# Fitting a nanobody to a chemoreceptor zinc-binding domain

The binder covers the exposed face of a helix, and the loop after it, on a chemoreceptor zinc-binding domain-containing protein from Pseudomonadota.

Target: MDFDAAIAAHADWKVNFRIALATHSTVDAQRACSDKICVLGHWLHGEARSKLAGDKTYLQCVEAHRDFHEAAGEVAGAINRRDFQRAADMIDVGSKFHDASMRVAVAVRRLKTLAPA

Starting nanobody: AVQLQASGGGFVQPGGSLRLSCAASGFTDSIYGMGWFRQAPGKEREFVSYIKWSGGSTYYEDSVKGRFTISRDNSKNTVYLQMNSLRAEDTATYYCAAKTGKLVIAGDKIYWGQGTQVTVSS

Co-folded model of the target and the binder:
Amino acid sequence: MDFDAAIAAHADWKVNFRIALATHSTVDAQRACSDKICVLGHWLHGEARSKLAGDKTYLQCVEAHRDFHEAAGEVAGAINRRDFQRAADMIDVGSKFHDASMRVAVAVRRLKTLAPA
Amino acid sequence: AVQLQASGGGFVQPGGSLRLSCAASGFTDSIYGMGWFRQAPGKEREFVSYIKWSGGSTYYEDSVKGRFTISRDNSKNTVYLQMNSLRAEDTATYYCAAKTGKLVIAGDKIYWGQGTQVTVSS
């Protein structure tokens, strides 16, 4: 599992939402809200589940990652309804999405120290 | 390997102009679009401008509209940002970004350049 790549990929979601907002593009809300489709999600629900079952850091990462995708799905929904001002507010500092994004980054960094590449 | 090479930054007085360029190489997929983001110390990276590769539609952050112009040269896979009427608040590291793919989110990767410093000061 490449933990640095997973952090970067999740950070890129905010950038992609900004591009979608600027270009008035639609996004895939179903894929945005799924915590099992991305590379990190496959690892968390596959190999990591059997190797790190019960580990507190692992469980915190699963929860943070699920919260992140739930918030991302809500942002994607707002974008697809063309509620662009609301969507912009939903990704700014202090939002559910922003807070979840930070928690995913912290949790993945902690997992990196437990499960060296 | 994908590489984005940004250049053209520098030191300029308020009211001055700079032109940034960013050359993309190593892409195996078609470029969907390219753009510029900027980051001042202690702040989040913020959107500046974007251009779609197909059709050439351009987009700007409100604070730069009328002062900045994004353009492209598809034959060179290069994007440009002409920055006029520069202000102190434009001081930042400017990063070019390239995107492949069509729809945002599902597996879309953003490729980033190293950044080029723009400093606007008296």

Numbering runs sequentially along each chain, not by an antibody scheme. All structures and binding outcomes here are computed, not measured.

At the start, the binder's framework touches target K14, V15, I19 and A22. Its CDR2 loop meets target I19, A22 and T23, while CDR3 reaches target D12, V15, N16 and V27. Each trial makes substitutions in the current lead, the best binder so far, and is compared with it.

## 1. Y59L+A106Q

Y59 in CDR2 rests on target A22 and T23, while A106 in CDR3 grazes target R31. Does this variant gain or lose affinity?

Prediction: It loses a great deal. No reliable bound arrangement emerges, so contacts cannot explain the loss.

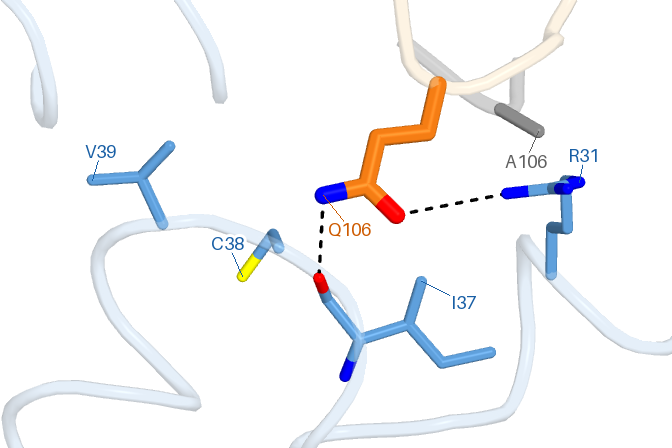
A106Q near target R31, I37 and C38, with the old side chain gray, the new one orange and target residues blue. Here and below, any dashes link polar atoms that lie close in one sampled model; only those that persist from model to model count as bonds in the text.

## 2. Y50I+Y59M

Y50 in CDR2 lies against target I19 and T23, and Y59 against target A22 and T23. Would replacing both hurt the grip?

Prediction: Yes, it would weaken binding. I50 only brushes target T23, and M59 keeps T23 but not A22. In CDR3, L103 gains target I19 while V104 loses target N16. The aromatic rings probably cover this helix better.

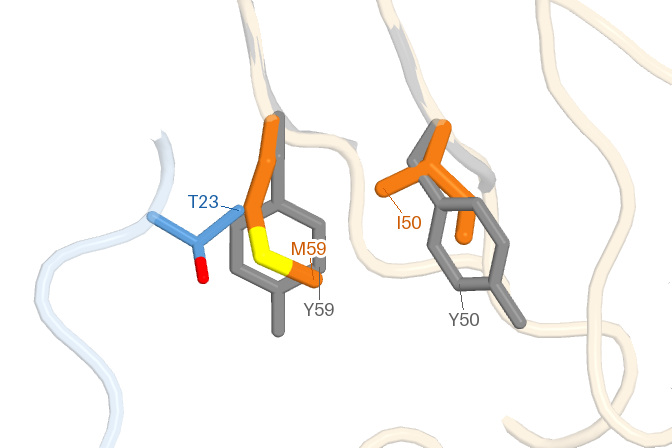
Y50I+Y59M beside target T23, with the old binder laid onto the new pose.

## 3. Y50M+Y59V

The same tyrosines together cover target I19, A22 and T23. Does this pair weaken or strengthen the grip?

Prediction: It weakens it. V59 retains target A22 and T23, but M50 holds only target I19, and binder K52 loses target T23. Thinner packing around that threonine may be the cost.

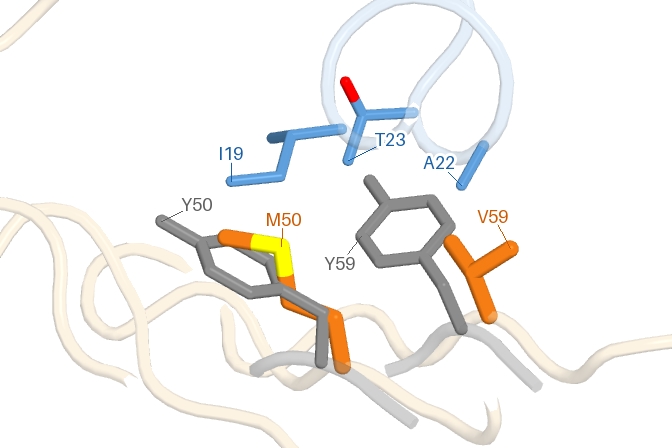
Y50M+Y59V with target I19, A22 and T23.

## 4. V104A+I110L

In CDR3, V104 touches target N16 and V27. I110 sits on target D12, V15 and N16, with a backbone hydrogen bond to D12. Does this variant enhance binding?

Prediction: No, binding is about the same, and the lead stays. A104 has no lasting contact, L110 keeps the packing without the hydrogen bond, and binder I105 gains target R31. Leucine seems a fair stand-in for isoleucine.

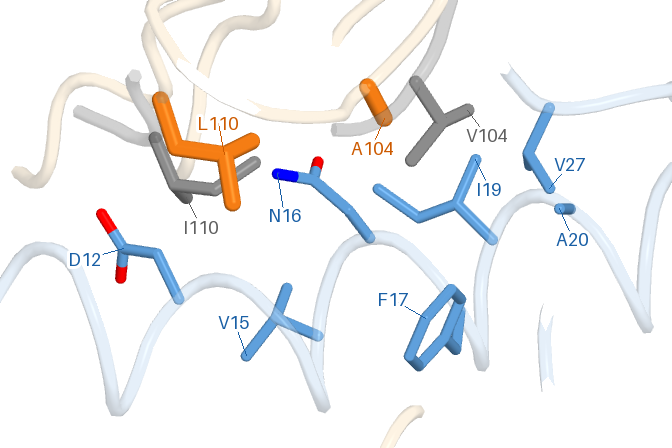
V104A+I110L with target D12, V15, N16 and V27.

## 5. K52L+I105T

K52 in CDR2 leans on target T23, and I105 in CDR3 skims target N16. Is the pair beneficial, detrimental or neutral?

Prediction: Neutral, so it is not kept. L52 scarcely reaches target T23, while T105 meets target D28. A small loss and a small gain may cancel.

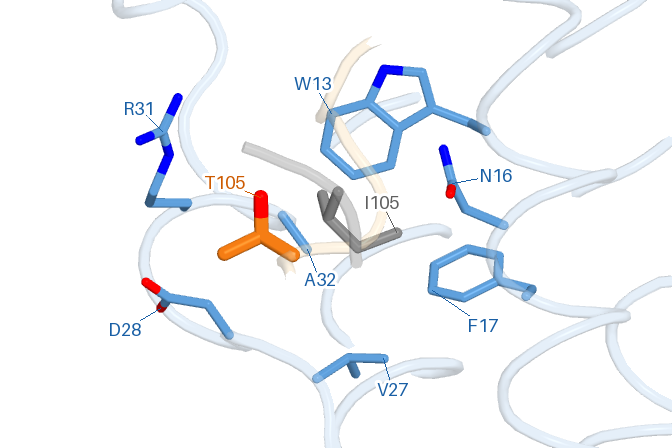
I105T near target N16, D28 and R31.

## 6. Y59Q+V104T

Y59 covers target A22 and T23, and V104 contacts target N16 and V27. How would these polar substitutions change the interaction?

Prediction: They would weaken it. Q59 keeps both partners and adds a hydrogen bond to the backbone of target A22, while T104 moves to target A20. The new bond apparently does not repay the lost hydrophobic surface.

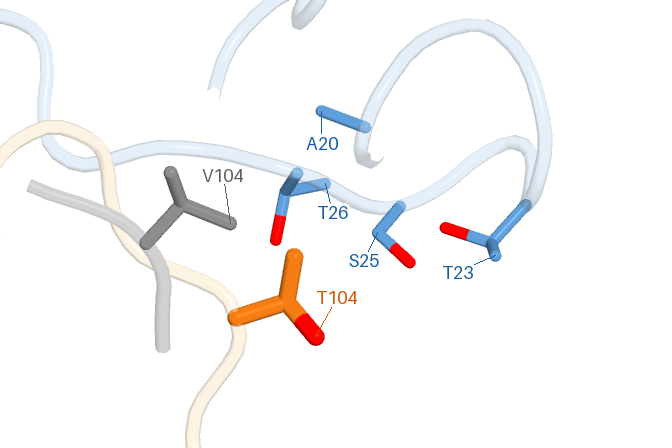
V104T near target A20, T23, S25 and T26, with the old binder laid onto the new pose.

## 7. L103I+I105Y

In CDR3, L103 only grazes target T26, as I105 does target N16. Does this variant gain or lose affinity?

Prediction: It gains affinity and becomes the current lead. I103 settles on target N16, I19 and A20, and Y105 on target W13, R31 and I37. Binder V104 trades its contact with target N16 for a backbone-to-backbone hydrogen bond with target D28. Turning two marginal positions into packed ones probably helps, though their shares cannot be separated.

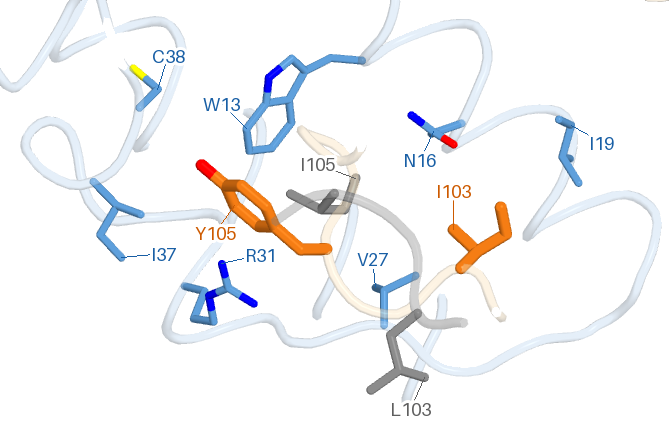
L103I+I105Y with target W13, N16, I19, R31 and I37.

## 8. Y50Q+Y59R

Y50 still touches target I19 and T23, and Y59 target A22 and T23. Would these substitutions hurt the grip?

Prediction: Yes, severely. The binder finds no dependable placement. Flexible polar or charged side chains may be poor covers for this largely nonpolar patch.

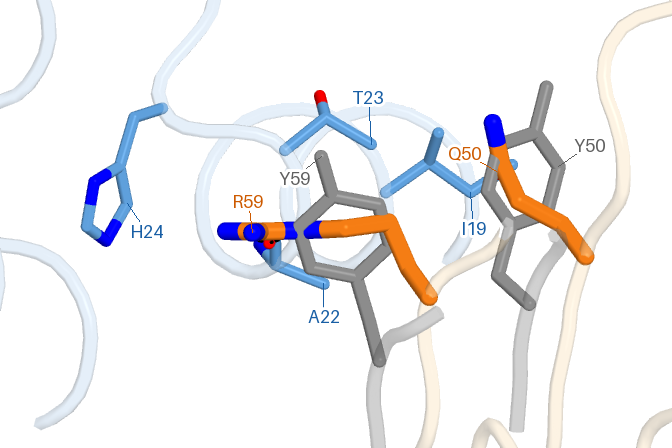
Y50Q+Y59R near target I19, A22 and T23.

## 9. Y59T+I110K

Y59 lies over target A22 and T23, and I110 over target D12, V15 and N16. Does the pair weaken or strengthen the grip?

Prediction: It weakens it greatly, leaving no trustworthy pose. Lysine could in principle pair with target D12, but any such benefit seems outweighed by disturbing two packing sites.

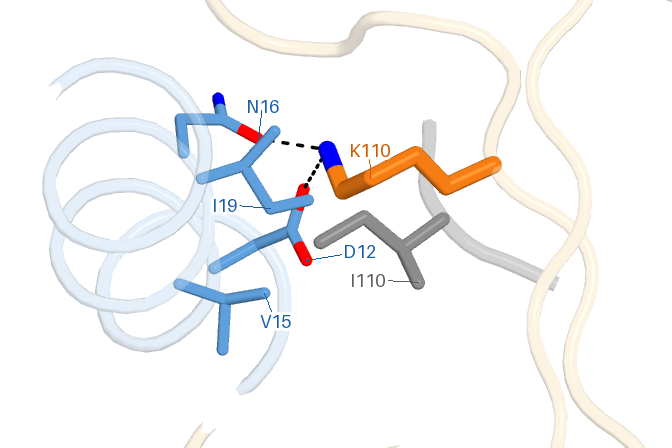
I110K near target D12, V15 and N16.

## 10. A106I+I110S

In the current lead, A106 nestles against target W13 and F17, with a backbone hydrogen bond to target N16. I110 covers target D12, V15 and N16. Does this variant enhance binding?

Prediction: No, it sharply reduces binding, and the pose is uncertain. Serine may be too small and polar at 110, or branching near the backbone may crowd 106.

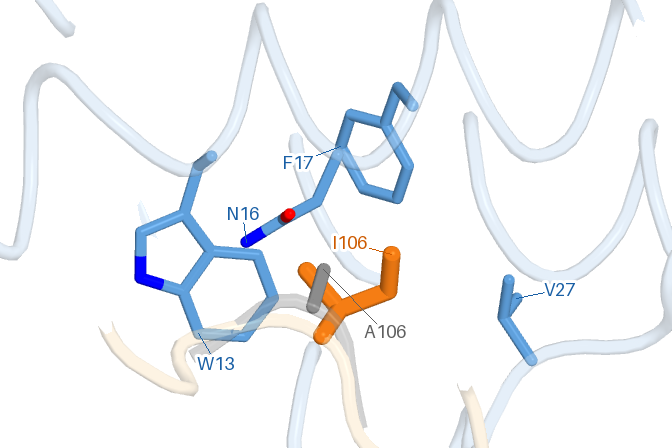
A106I among target W13, N16, F17 and V27.

## 11. K52H+I110Y

K52 touches target T23, and I110 spans target D12, V15 and N16. Which label fits: beneficial, detrimental or neutral?

Prediction: Strongly detrimental. Tyrosine might be too bulky at 110, but without a credible complex the cause stays open.

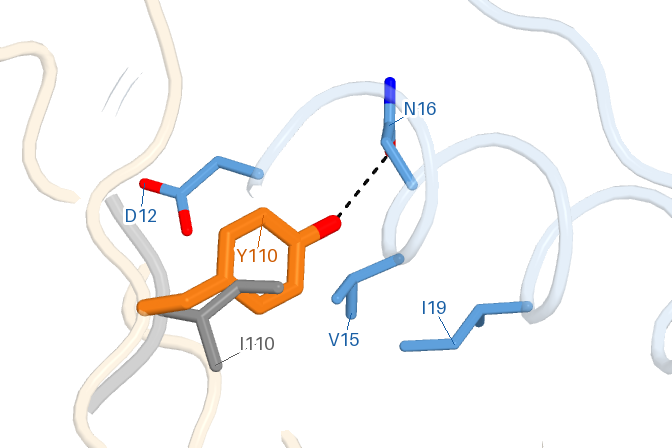
I110Y near target D12, V15, N16 and I19.

## 12. K99F+Y105T

K99 in CDR3 hydrogen-bonds to target N16, and Y105 lies against target W13, R31 and I37. How would the pair change the interaction?

Prediction: It would weaken it. F99 meets target V15 and I19 but cannot form the bond, and T105 merely brushes target R31. Binder A106 also loses target F17 and its bond to N16. New packing here and elsewhere apparently cannot replace the tyrosine and those hydrogen bonds.

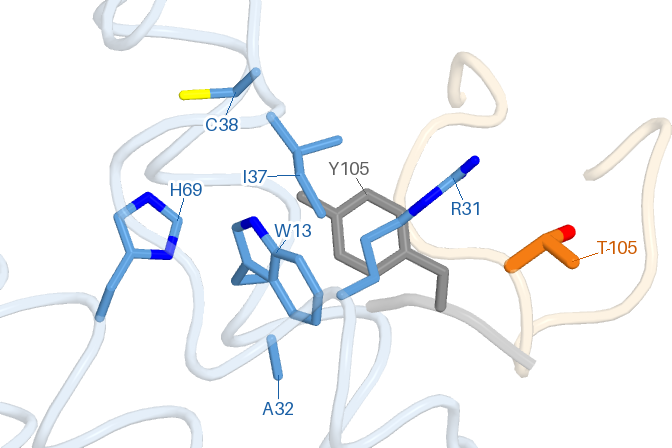
Y105T near target W13, R31 and I37.

## 13. K52N+D108L

K52 rests on target T23, and D108 in CDR3 makes a backbone hydrogen bond to target N16. Is affinity gained or lost?

Prediction: Much is lost. L108 keeps the bond, but N52 has no stable contact and the binder shifts. Y105 reaches target A6, A9 and C38, while K99 loses its bond to target N16 and I103 leaves target N16 and I19. The aspartate may help position CDR3, though it is not tested alone.

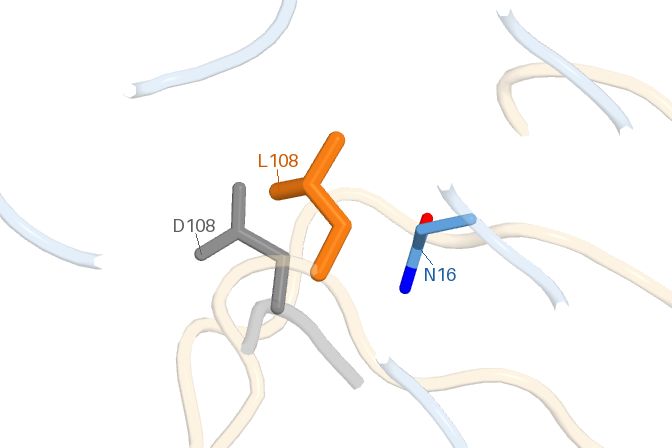
D108L beside target N16.

## 14. K52L+A106M

K52 contacts target T23. A106 touches target W13 and F17 and bonds through its backbone to target N16. Would this variant hurt the grip?

Prediction: No, it would improve it, and both substitutions join the current lead. M106 keeps the bond and packs among target W13, N16, F17, A20 and V27. L52 makes no persistent contact, and binder I103 exchanges target N16 for T23 and S25. Flexible methionine plausibly fills a hydrophobic hollow, although the gain belongs to the pair.

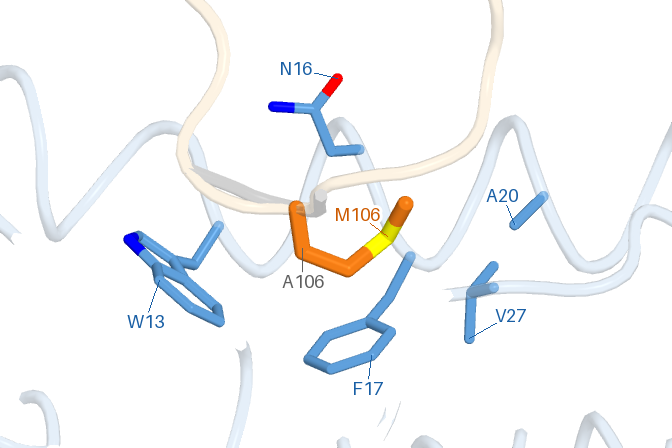
A106M among target W13, N16, F17, A20 and V27.

## 15. M106R+I110S

M106 occupies that hollow, and I110 covers target D12, V15 and N16. Do these substitutions weaken or strengthen the grip?

Prediction: They weaken it greatly. R106 only skims target R31, and S110 hardly reaches target D12 and N16. Binder I103 loses target T23 and S25, and Y105 loses target W13. Removing two hydrophobic anchors probably loosens the whole loop.

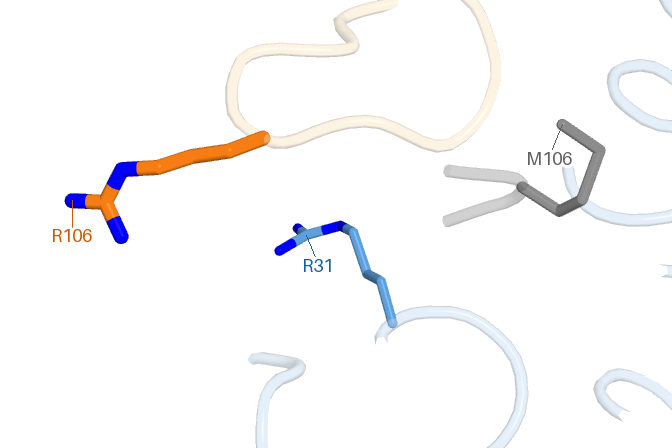
M106R near target R31, with the old binder laid onto the new pose.

## 16. W53I+K99R

W53 in CDR2 has no regular target partner, and K99 hydrogen-bonds to target N16. Does this variant enhance binding?

Prediction: Yes, and it becomes the current lead. I53 also lacks a steady contact, R99 keeps the bond, and binder I103 loses target T23. These contacts do not explain the gain.

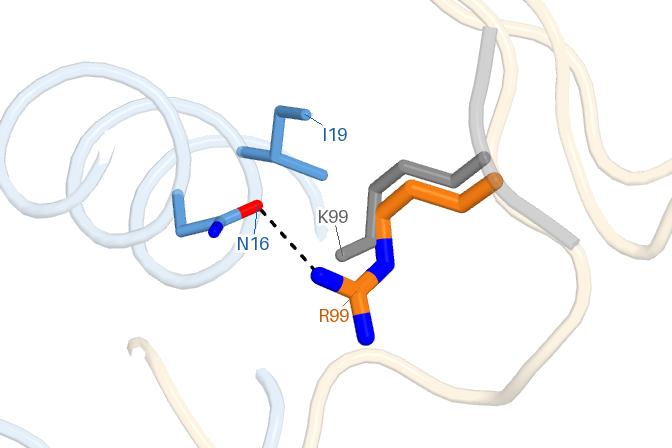
K99R with target N16 and I19.

## 17. Y105F+I110F

Y105 lies on target W13, R31 and I37, and I110 on target D12, V15 and N16. Is the pair beneficial, detrimental or neutral?

Prediction: Strongly detrimental. F105 loses steady contact, and F110 touches target D12, V15 and I19 but not N16. Binder M106 and D108 lose their backbone bonds to target N16, and M106 leaves target A20. A ring at 110 may displace the loop, or the hydroxyl at 105 may matter.

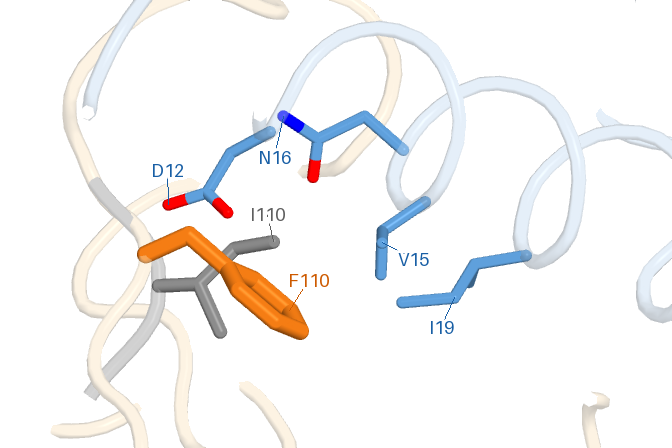
I110F with target D12, V15, N16 and I19.

## The final design

The best design comes from trial 16 and carries K52L+W53I+K99R+L103I+I105Y+A106M. It is predicted to bind far better than the start, with a confidently modelled interface.

Final nanobody: AVQLQASGGGFVQPGGSLRLSCAASGFTDSIYGMGWFRQAPGKEREFVSYILISGGSTYYEDSVKGRFTISRDNSKNTVYLQMNSLRAEDTATYYCAARTGKIVYMGDKIYWGQGTQVTVSS

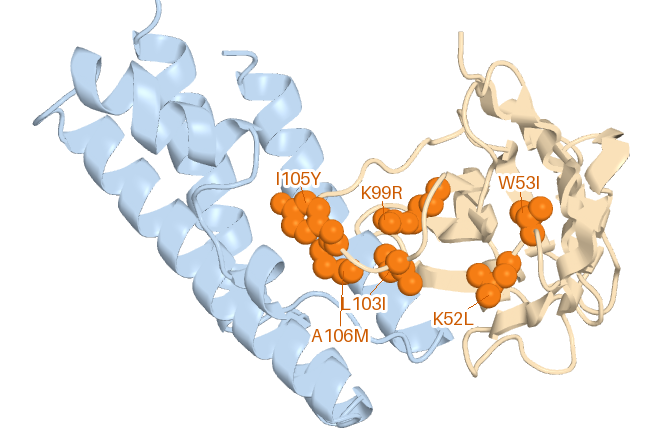
The final complex, with the target pale blue, the binder pale orange and side chains that differ from the start as orange spheres.

## What this target wants

The predictions favor a CDR3 that surrounds target N16 with hydrogen bonds, from R99 and the backbones of M106 and D108, and packs closely around it. That packing uses a branched aliphatic residue at 103 against target I19 and A20, tyrosine at 105 against target W13, R31 and I37, and a flexible hydrophobic residue at 106 beside target F17. Position 110, over target V15, suits isoleucine and probably leucine.

They also favor keeping Y50 and Y59 over target I19, A22 and T23. Framework F37, F47 and W112 add packing, and E44 forms a salt bridge with target K14, but none of these is varied.

The predictions argue against replacing either of those tyrosines, placing polar, charged or aromatic residues at 110, putting glutamine or arginine at 106, or swapping D108 for leucine. Every trial pairs two substitutions, so each preference for a single position remains an inference.